# Designing a minibinder against a Sebaldella PTS fructose IIA component

A phenylalanine marks this site on the Sebaldella PTS system fructose subfamily IIA component. It sits among leucines and a valine, beside a stretch rich in acidic side chains. The binder is a 76-residue helical miniprotein that meets this surface mainly with its first two helices. All structures and outcomes here are computed predictions, and none has been checked in the lab.

Target sequence: MVGIIITGHANFALGMMSAVKLVFGSPENLKIVNFGEEDSSEVLENNIKTAIHELKECDGLLCFTDIAGGTPFQVASRLSMEEAEMRVISGTNLPMLLGVLSERDDMDLHELAEYALEVGREEVKEFIFIPYDNSITYESEDGGI

Starting binder: MRFEDMTPEQQRGVTLVRHLHGLAIYRVEKHGEDPEAILESHRRAFRRAGNTAAEAYHDANYDAHLAELQRRRRAR

This is the structural model for those sequences.
Amino acid sequence: MVGIIITGHANFALGMMSAVKLVFGSPENLKIVNFGEEDSSEVLENNIKTAIHELKECDGLLCFTDIAGGTPFQVASRLSMEEAEMRVISGTNLPMLLGVLSERDDMDLHELAEYALEVGREEVKEFIFIPYDNSITYESEDGGI
Amino acid sequence: MRFEDMTPEQQRGVTLVRHLHGLAIYRVEKHGEDPEAILESHRRAFRRAGNTAAEAYHDANYDAHLAELQRRRRAR
């Protein structure tokens, strides 16, 4: 099973975990790491290392962050090169997390990371109003079916 | 039972299963993935998470969802 870390500015990770718990349930091997206003990058690094250690029995780690180039992303990316078999993703949305949680048993780390990226892009949608097309009413029973 | 007559927990379970089914359709149509493998993965995930509402709705609609995915896979 691939382990999951969520980290980001302020309550980003806590907020994402809250939504996951409500919609999906209580997933195993998912850790959150906040990056608060008073936290240094060193405190953040130590907290991410703790999460990595708590997930040491997992078959690789997938780390979700808020913004690319932010301190959580930079620290997690460095750790992925030095400390753990870990893939690091930015621009996290709730559909990415739901997709990953649904496929953890059937995908390895690299498949799961690519799937998360694909889901995250595909599930960014705008509501588009599509007007009623009166030419289709011809096929309704109104006209003499 | 109508969606609006469900408890909030049941409504969230239905919403989750429908959302993941939309992703299953995408995966089958775009990548030709195995429909049964996807639906079994989702069932295991719901059980592991303790989401009994999602698991119940998934199981009640399993045959219909599988048949739809199989049709879409054949049509690609």

Every mutation is in the binder, and each design is built on and compared with the best design so far.

## R12Q/L16I/S41A/N51E

With R12Q/L16I/S41A/N51E, predicted affinity decreases sharply. No reliable binding arrangement emerges, so only the old contacts can be described. The binder's R12 and N51 hydrogen-bond to the target backbone along L22 to F24, its L16 rests against target V23, F24 and L98, and its S41 hydrogen-bonds to target S102, E103 and D106. Any of these changes could be responsible, and the starting design stays.

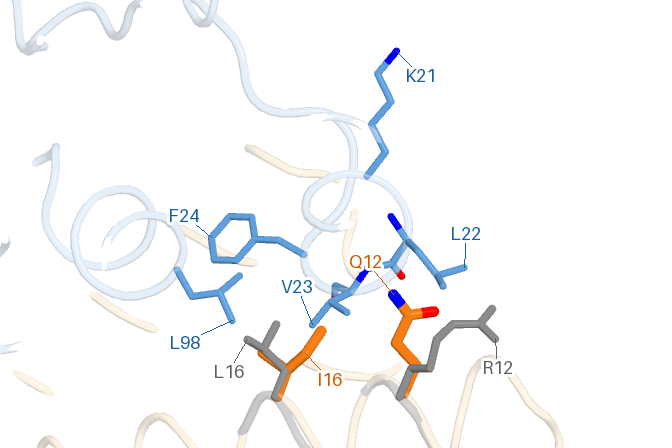
R12Q and L16I laid onto the earlier design's pose near target L22, V23, F24 and L98, with old side chains gray, new ones orange and target residues blue. In every panel, a dashed line is a polar contact in that particular model; a bond that most other predictions lack is treated as absent in the text.

## A45G

A45G decreases predicted affinity and is dropped. The helix 2 alanine sits against target S102, whereas glycine only grazes target F24 and L101. Removing the methyl group probably leaves a gap, and glycine also tends to destabilize helices.

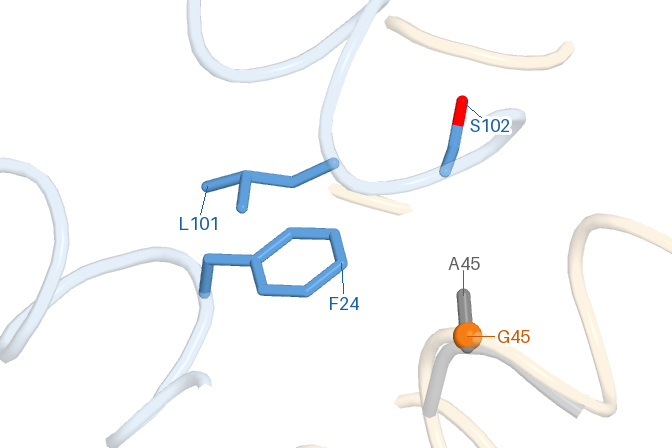
A45G with target F24, L101 and S102.

## Y26M

Predicted affinity increases with Y26M, making this the best design so far. On helix 1, methionine lies against target E118 and E122 as tyrosine did, but gives up the hydrogen bond to E118. Meanwhile, the binder's K30 gains a salt bridge to target E122. The slimmer, flexible side chain may make room for that pairing.

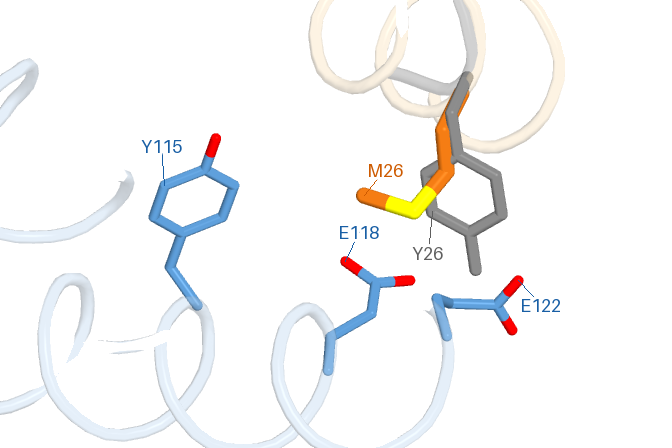
Y26M with target Y115, E118 and E122.

## E9A

E9A leaves predicted affinity essentially unchanged. Neither side chain at this helix 1 position makes lasting contact with the target, and the mutation is not kept.

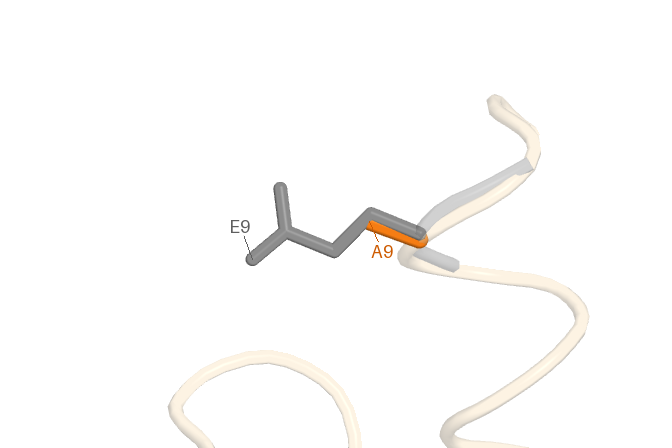
E9A, with no target residue near enough to draw.

## L16W

L16W brings a large decrease in predicted affinity and is discarded. Tryptophan on helix 1 still meets target V23 and F24 but loses L98. The binder's H19 gains a hydrogen bond to the target's P95 backbone, while its S41 loses those to the target's S102 backbone and D106. The bulky ring seems to fit poorly, disturbing even the neighboring helix.

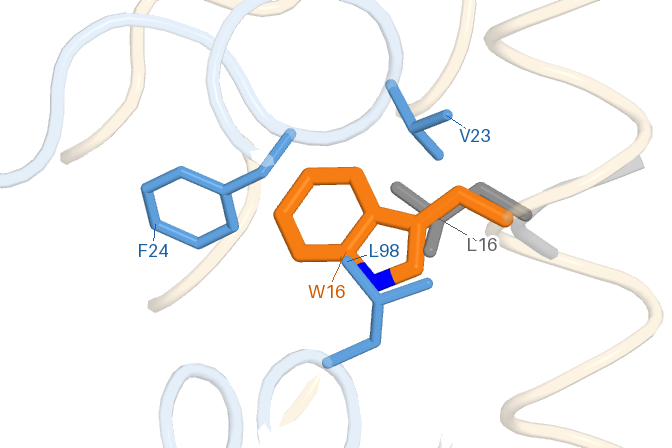
L16W with target V23, F24 and L98.

## E68G

Predicted affinity holds about level with E68G. This helix 3 position has no persistent target contact before or after, and the glutamate stays.

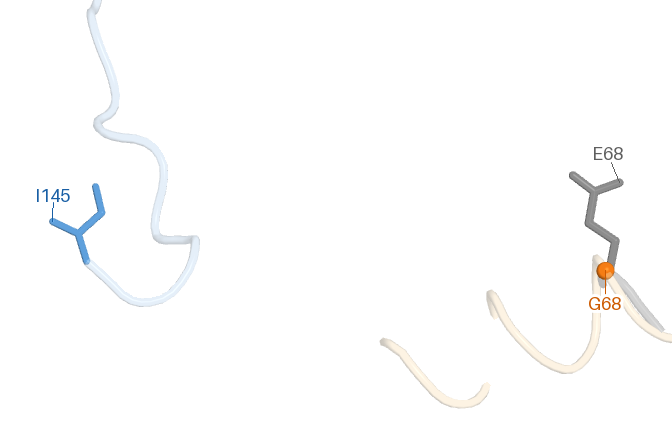
E68G with target I145.

## A45V

For A45V, predicted affinity decreases. Valine keeps target S102 and reaches F24, and the binder's H19 gains a hydrogen bond to the target's P95 backbone. However, binder S41 loses its bonds to the target's S102 backbone and E103, and binder H31 no longer nestles against target E118. Taken with the glycine result, this suggests a space sized for alanine, which is retained.

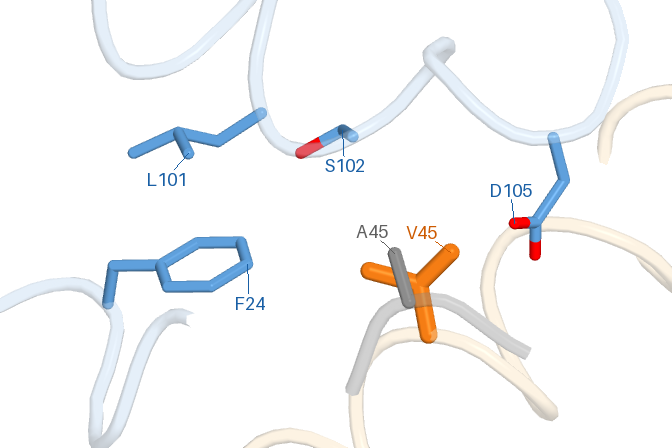
A45V with target F24, L101, S102 and D105.

## E4A/R27Q/N51Q/Y57F

Together, E4A/R27Q/N51Q/Y57F decrease predicted affinity, so none carries forward. On helix 1, Q27 hydrogen-bonds to target Y115 but lacks arginine's salt bridge to E103. The binder's loop residue Q51 bonds to the target backbone at V23 but merely leans on F24, where asparagine also bonded. Binder positions 4 and 57 stay off the interface. The lost polar contacts are plausible causes, though their effects cannot be separated.

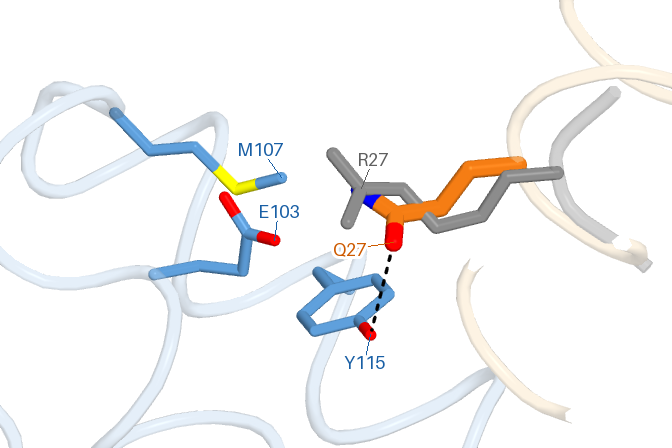
R27Q with target E103, M107 and Y115.

## L20V

L20V makes little difference to predicted affinity. Leucine on helix 1 rests against target S102, while the shorter valine only brushes L98 and S102. The binder's H19 gains a hydrogen bond to the target's P95 backbone, which may compensate. Leucine stays.

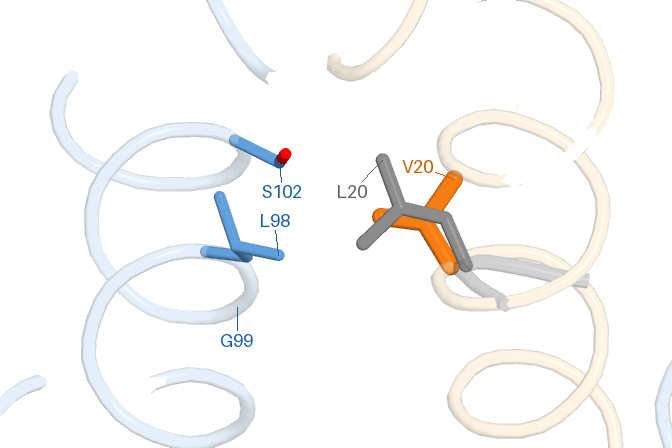
L20V with target L98, G99 and S102.

## F3Y

With F3Y, predicted affinity is about the same. Neither ring in the binder's N-terminal loop engages the target consistently, and the mutation is left out.

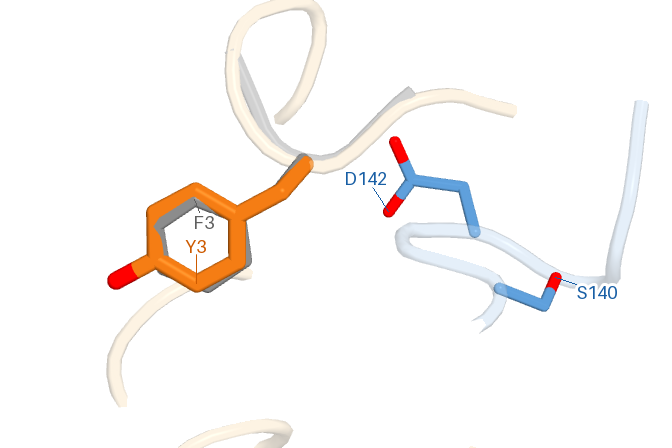
F3Y with target S140 and D142.

## S41Y

Predicted affinity decreases steeply with S41Y, which is set aside. The helix 2 serine hydrogen-bonds to the target's S102 backbone and to E103 and D106. Tyrosine simply lies against D106, and the binder's R48 loses touch with target M1. Tyrosine has a hydroxyl too, but probably holds it too far out to serve the same partners.

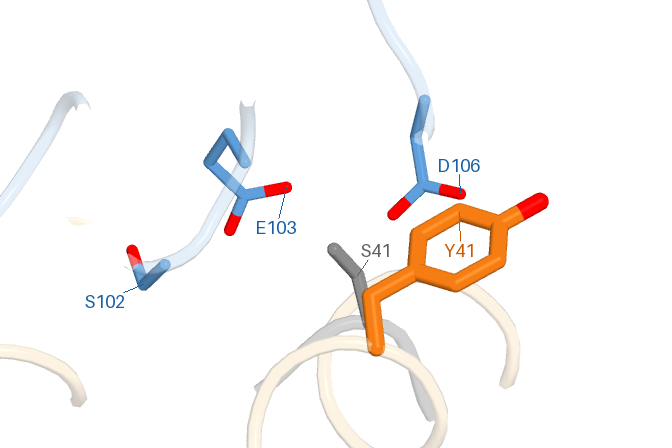
S41Y with target S102, E103 and D106.

## R12E

R12E results in a decrease in predicted affinity and is not adopted. Arginine on helix 1 lies along target L22 and hydrogen-bonds to its backbone, while glutamate hardly reaches L22 or V23. The lost contact may matter, or the cost may come from bringing a negative charge toward an acidic target.

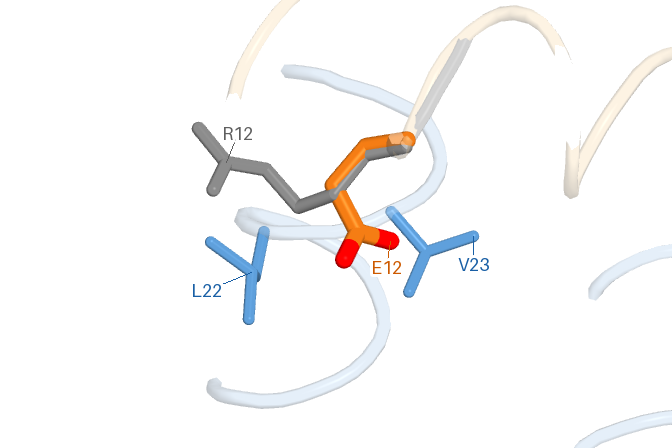
R12E with target L22 and V23.

## L23F/K30Y/N51D/H65Y

The combination L23F/K30Y/N51D/H65Y decreases predicted affinity by a wide margin and is dropped. On helix 1, F23 adds target P95, L98 and G99 to leucine's contacts with V119 and E123, and Y30 replaces the salt bridge to target E122 with a hydrogen bond. Binder D51 loses asparagine's bonds to the target backbone, and binder Y65 has no lasting contact.

The binder also shifts: its L16 and H19 lose target L98, and H19 loses P95 too. The new phenylalanine may be crowding out its neighbors, but no mutation is isolated here.

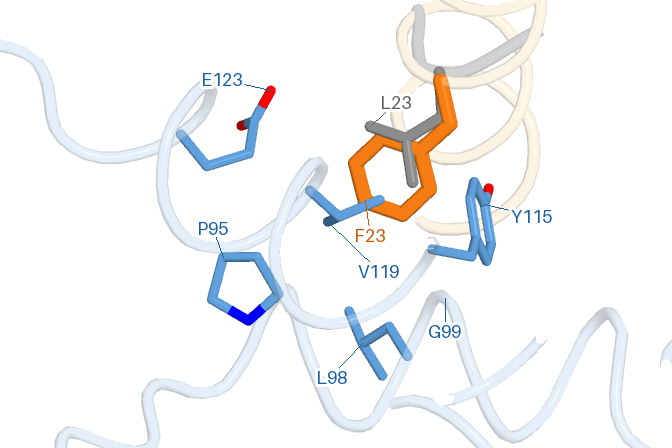
L23F with target P95, L98, G99, Y115, V119 and E123.

## R27T

R27T decreases predicted affinity, so arginine stays. That long helix 1 side chain lies against target Y115 and forms a salt bridge with E103. Threonine scarcely meets Y115 and loses E103. Since glutamine also failed to keep the bridge, the position likely needs both reach and positive charge.

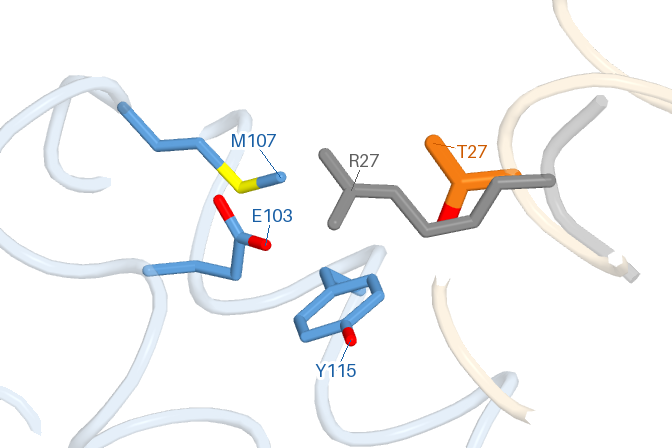
R27T with target E103, M107 and Y115.

## R2H/E4Q/L23S/M26L

A large decrease in predicted affinity follows R2H/E4Q/L23S/M26L, and none of them is kept. Binder positions 2 and 4 remain away from the target, and L26 preserves methionine's contacts with target E118 and E122. Serine at binder position 23 only skims target V119 and E123, where leucine sat snugly. That lost nonpolar contact is the likeliest cause, although it is not tested alone.

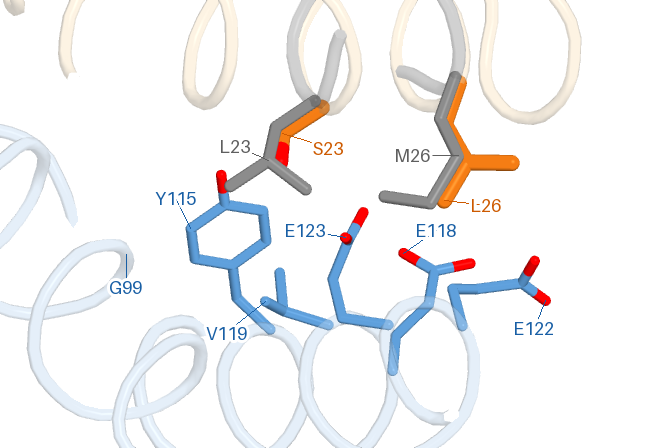
M26L and L23S with target Y115, E118, V119, E122 and E123.

## H19L

H19L increases predicted affinity and becomes the best design so far. Leucine on helix 1 touches the same target residues as histidine: P95, L98 and E123. The contacts alone therefore do not explain the gain. A nonpolar side chain may suit the proline and leucine better, and it avoids the cost of burying histidine's polar nitrogens.

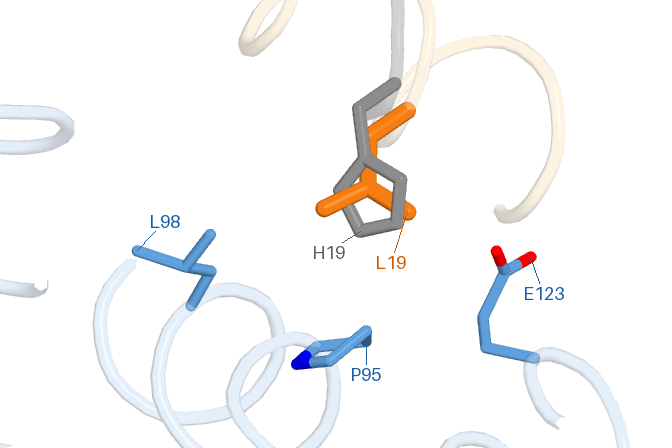
H19L with target P95, L98 and E123.

## L16R/M26S/A49V/N51H

Predicted affinity decreases drastically with L16R/M26S/A49V/N51H, and the set is discarded. The modelled complex is too uncertain to show new contacts. Beforehand, binder L16, A49 and N51 all meet target F24, and binder M26 lies against target E118 and E122. A charged arginine plausibly clashes with the greasy patch around F24, but the other mutations could contribute.

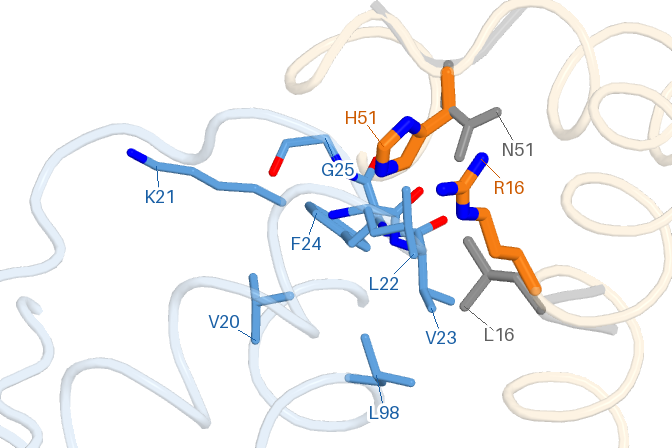
L16R and N51H laid onto the earlier design's pose near target L22, V23, F24, G25 and L98.

## M1Q/R12A/H21Y/E40A

With M1Q/R12A/H21Y/E40A, predicted affinity increases, and all four carry forward in the best design so far. Binder positions 1, 21 and 40 have no lasting target contact before or after. Alanine at binder position 12 gives up the hydrogen bond to the target's L22 backbone, and binder R27 no longer presses against target E103, though their salt bridge remains.

These contacts do not explain the gain, and no single mutation can take credit. The arginine at position 12 is dispensable in this combination, hinting that R12E suffered partly from its negative charge.

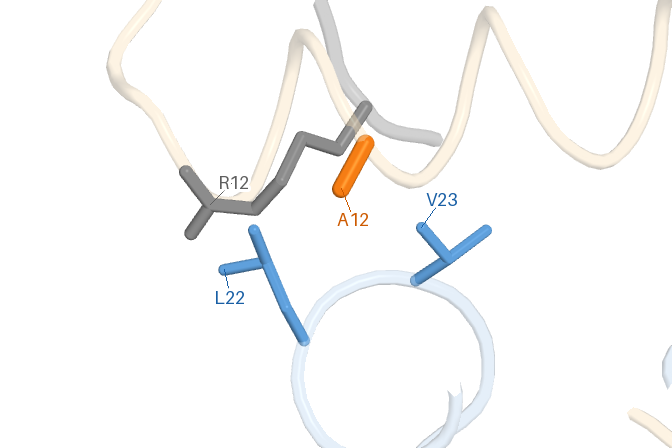
R12A with target L22 and V23.

## L16F/M26L/S41E/A49I

L16F/M26L/S41E/A49I produces a large decrease in predicted affinity and is not kept. Binder F16 and L26 retain their predecessors' target contacts, and I49 on helix 2 extends from target F24 to G25 and S26. Binder E41 loses serine's hydrogen bonds and puts a negative charge beside target E103 and D106, while binder R48 loses target M1. Repulsion is a likely contributor, though the other mutations may share the blame.

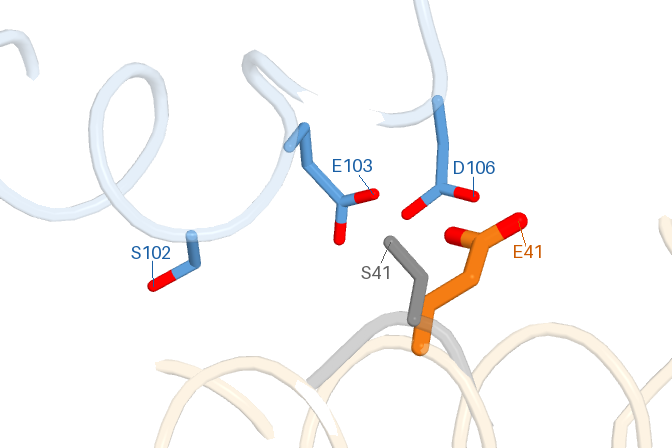
S41E with target S102, E103 and D106.

## The resulting binder

The best design overall carries M1Q/R12A/H19L/H21Y/Y26M/E40A. Its predicted affinity is far higher than that of the starting design, and its interface is modelled with confidence.

Final binder: QRFEDMTPEQQAGVTLVRLLYGLAIMRVEKHGEDPEAILASHRRAFRRAGNTAAEAYHDANYDAHLAELQRRRRAR

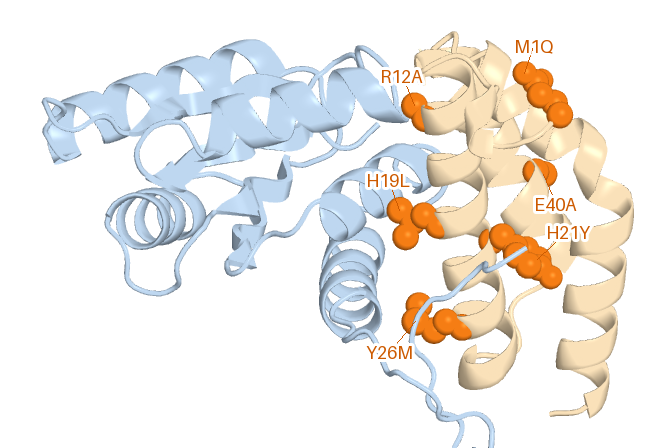
The whole final complex, with the target pale blue, the binder pale orange and side chains that differ from the start as orange spheres.

## What this target wants

Along helix 1, the predictions favor medium-sized nonpolar side chains. Binder L16 covers target V23, F24 and L98, L19 covers P95 and L98, L23 meets V119, and M26 lies against E118 and E122. Binder position 20 tolerates leucine or valine.

Toward the target's acids, they favor positive charges and hydrogen-bond donors. Binder R27 pairs with target E103, K30 with E122, R44 with D106, and R48 with E28 and D105, although R44 and R48 were never varied. The binder's H31 and H42 add hydrogen bonds to target E118 and E103, and its R18 bonds to the target's I145 backbone.

On helix 2, small residues are favored: serine at binder position 41 for its hydrogen bonds, and alanine at 45 for its fit. In the following loop, N51 bonds to the target backbone at V23 and F24, and every design replacing it fared worse, always alongside other mutations.

The predictions argue against tryptophan at binder position 16, tyrosine at 41, glycine or valine at 45, a short uncharged residue at 27, and glutamate at 12 and probably 41. Touching more target residues is not enough if it disturbs the contacts already in place.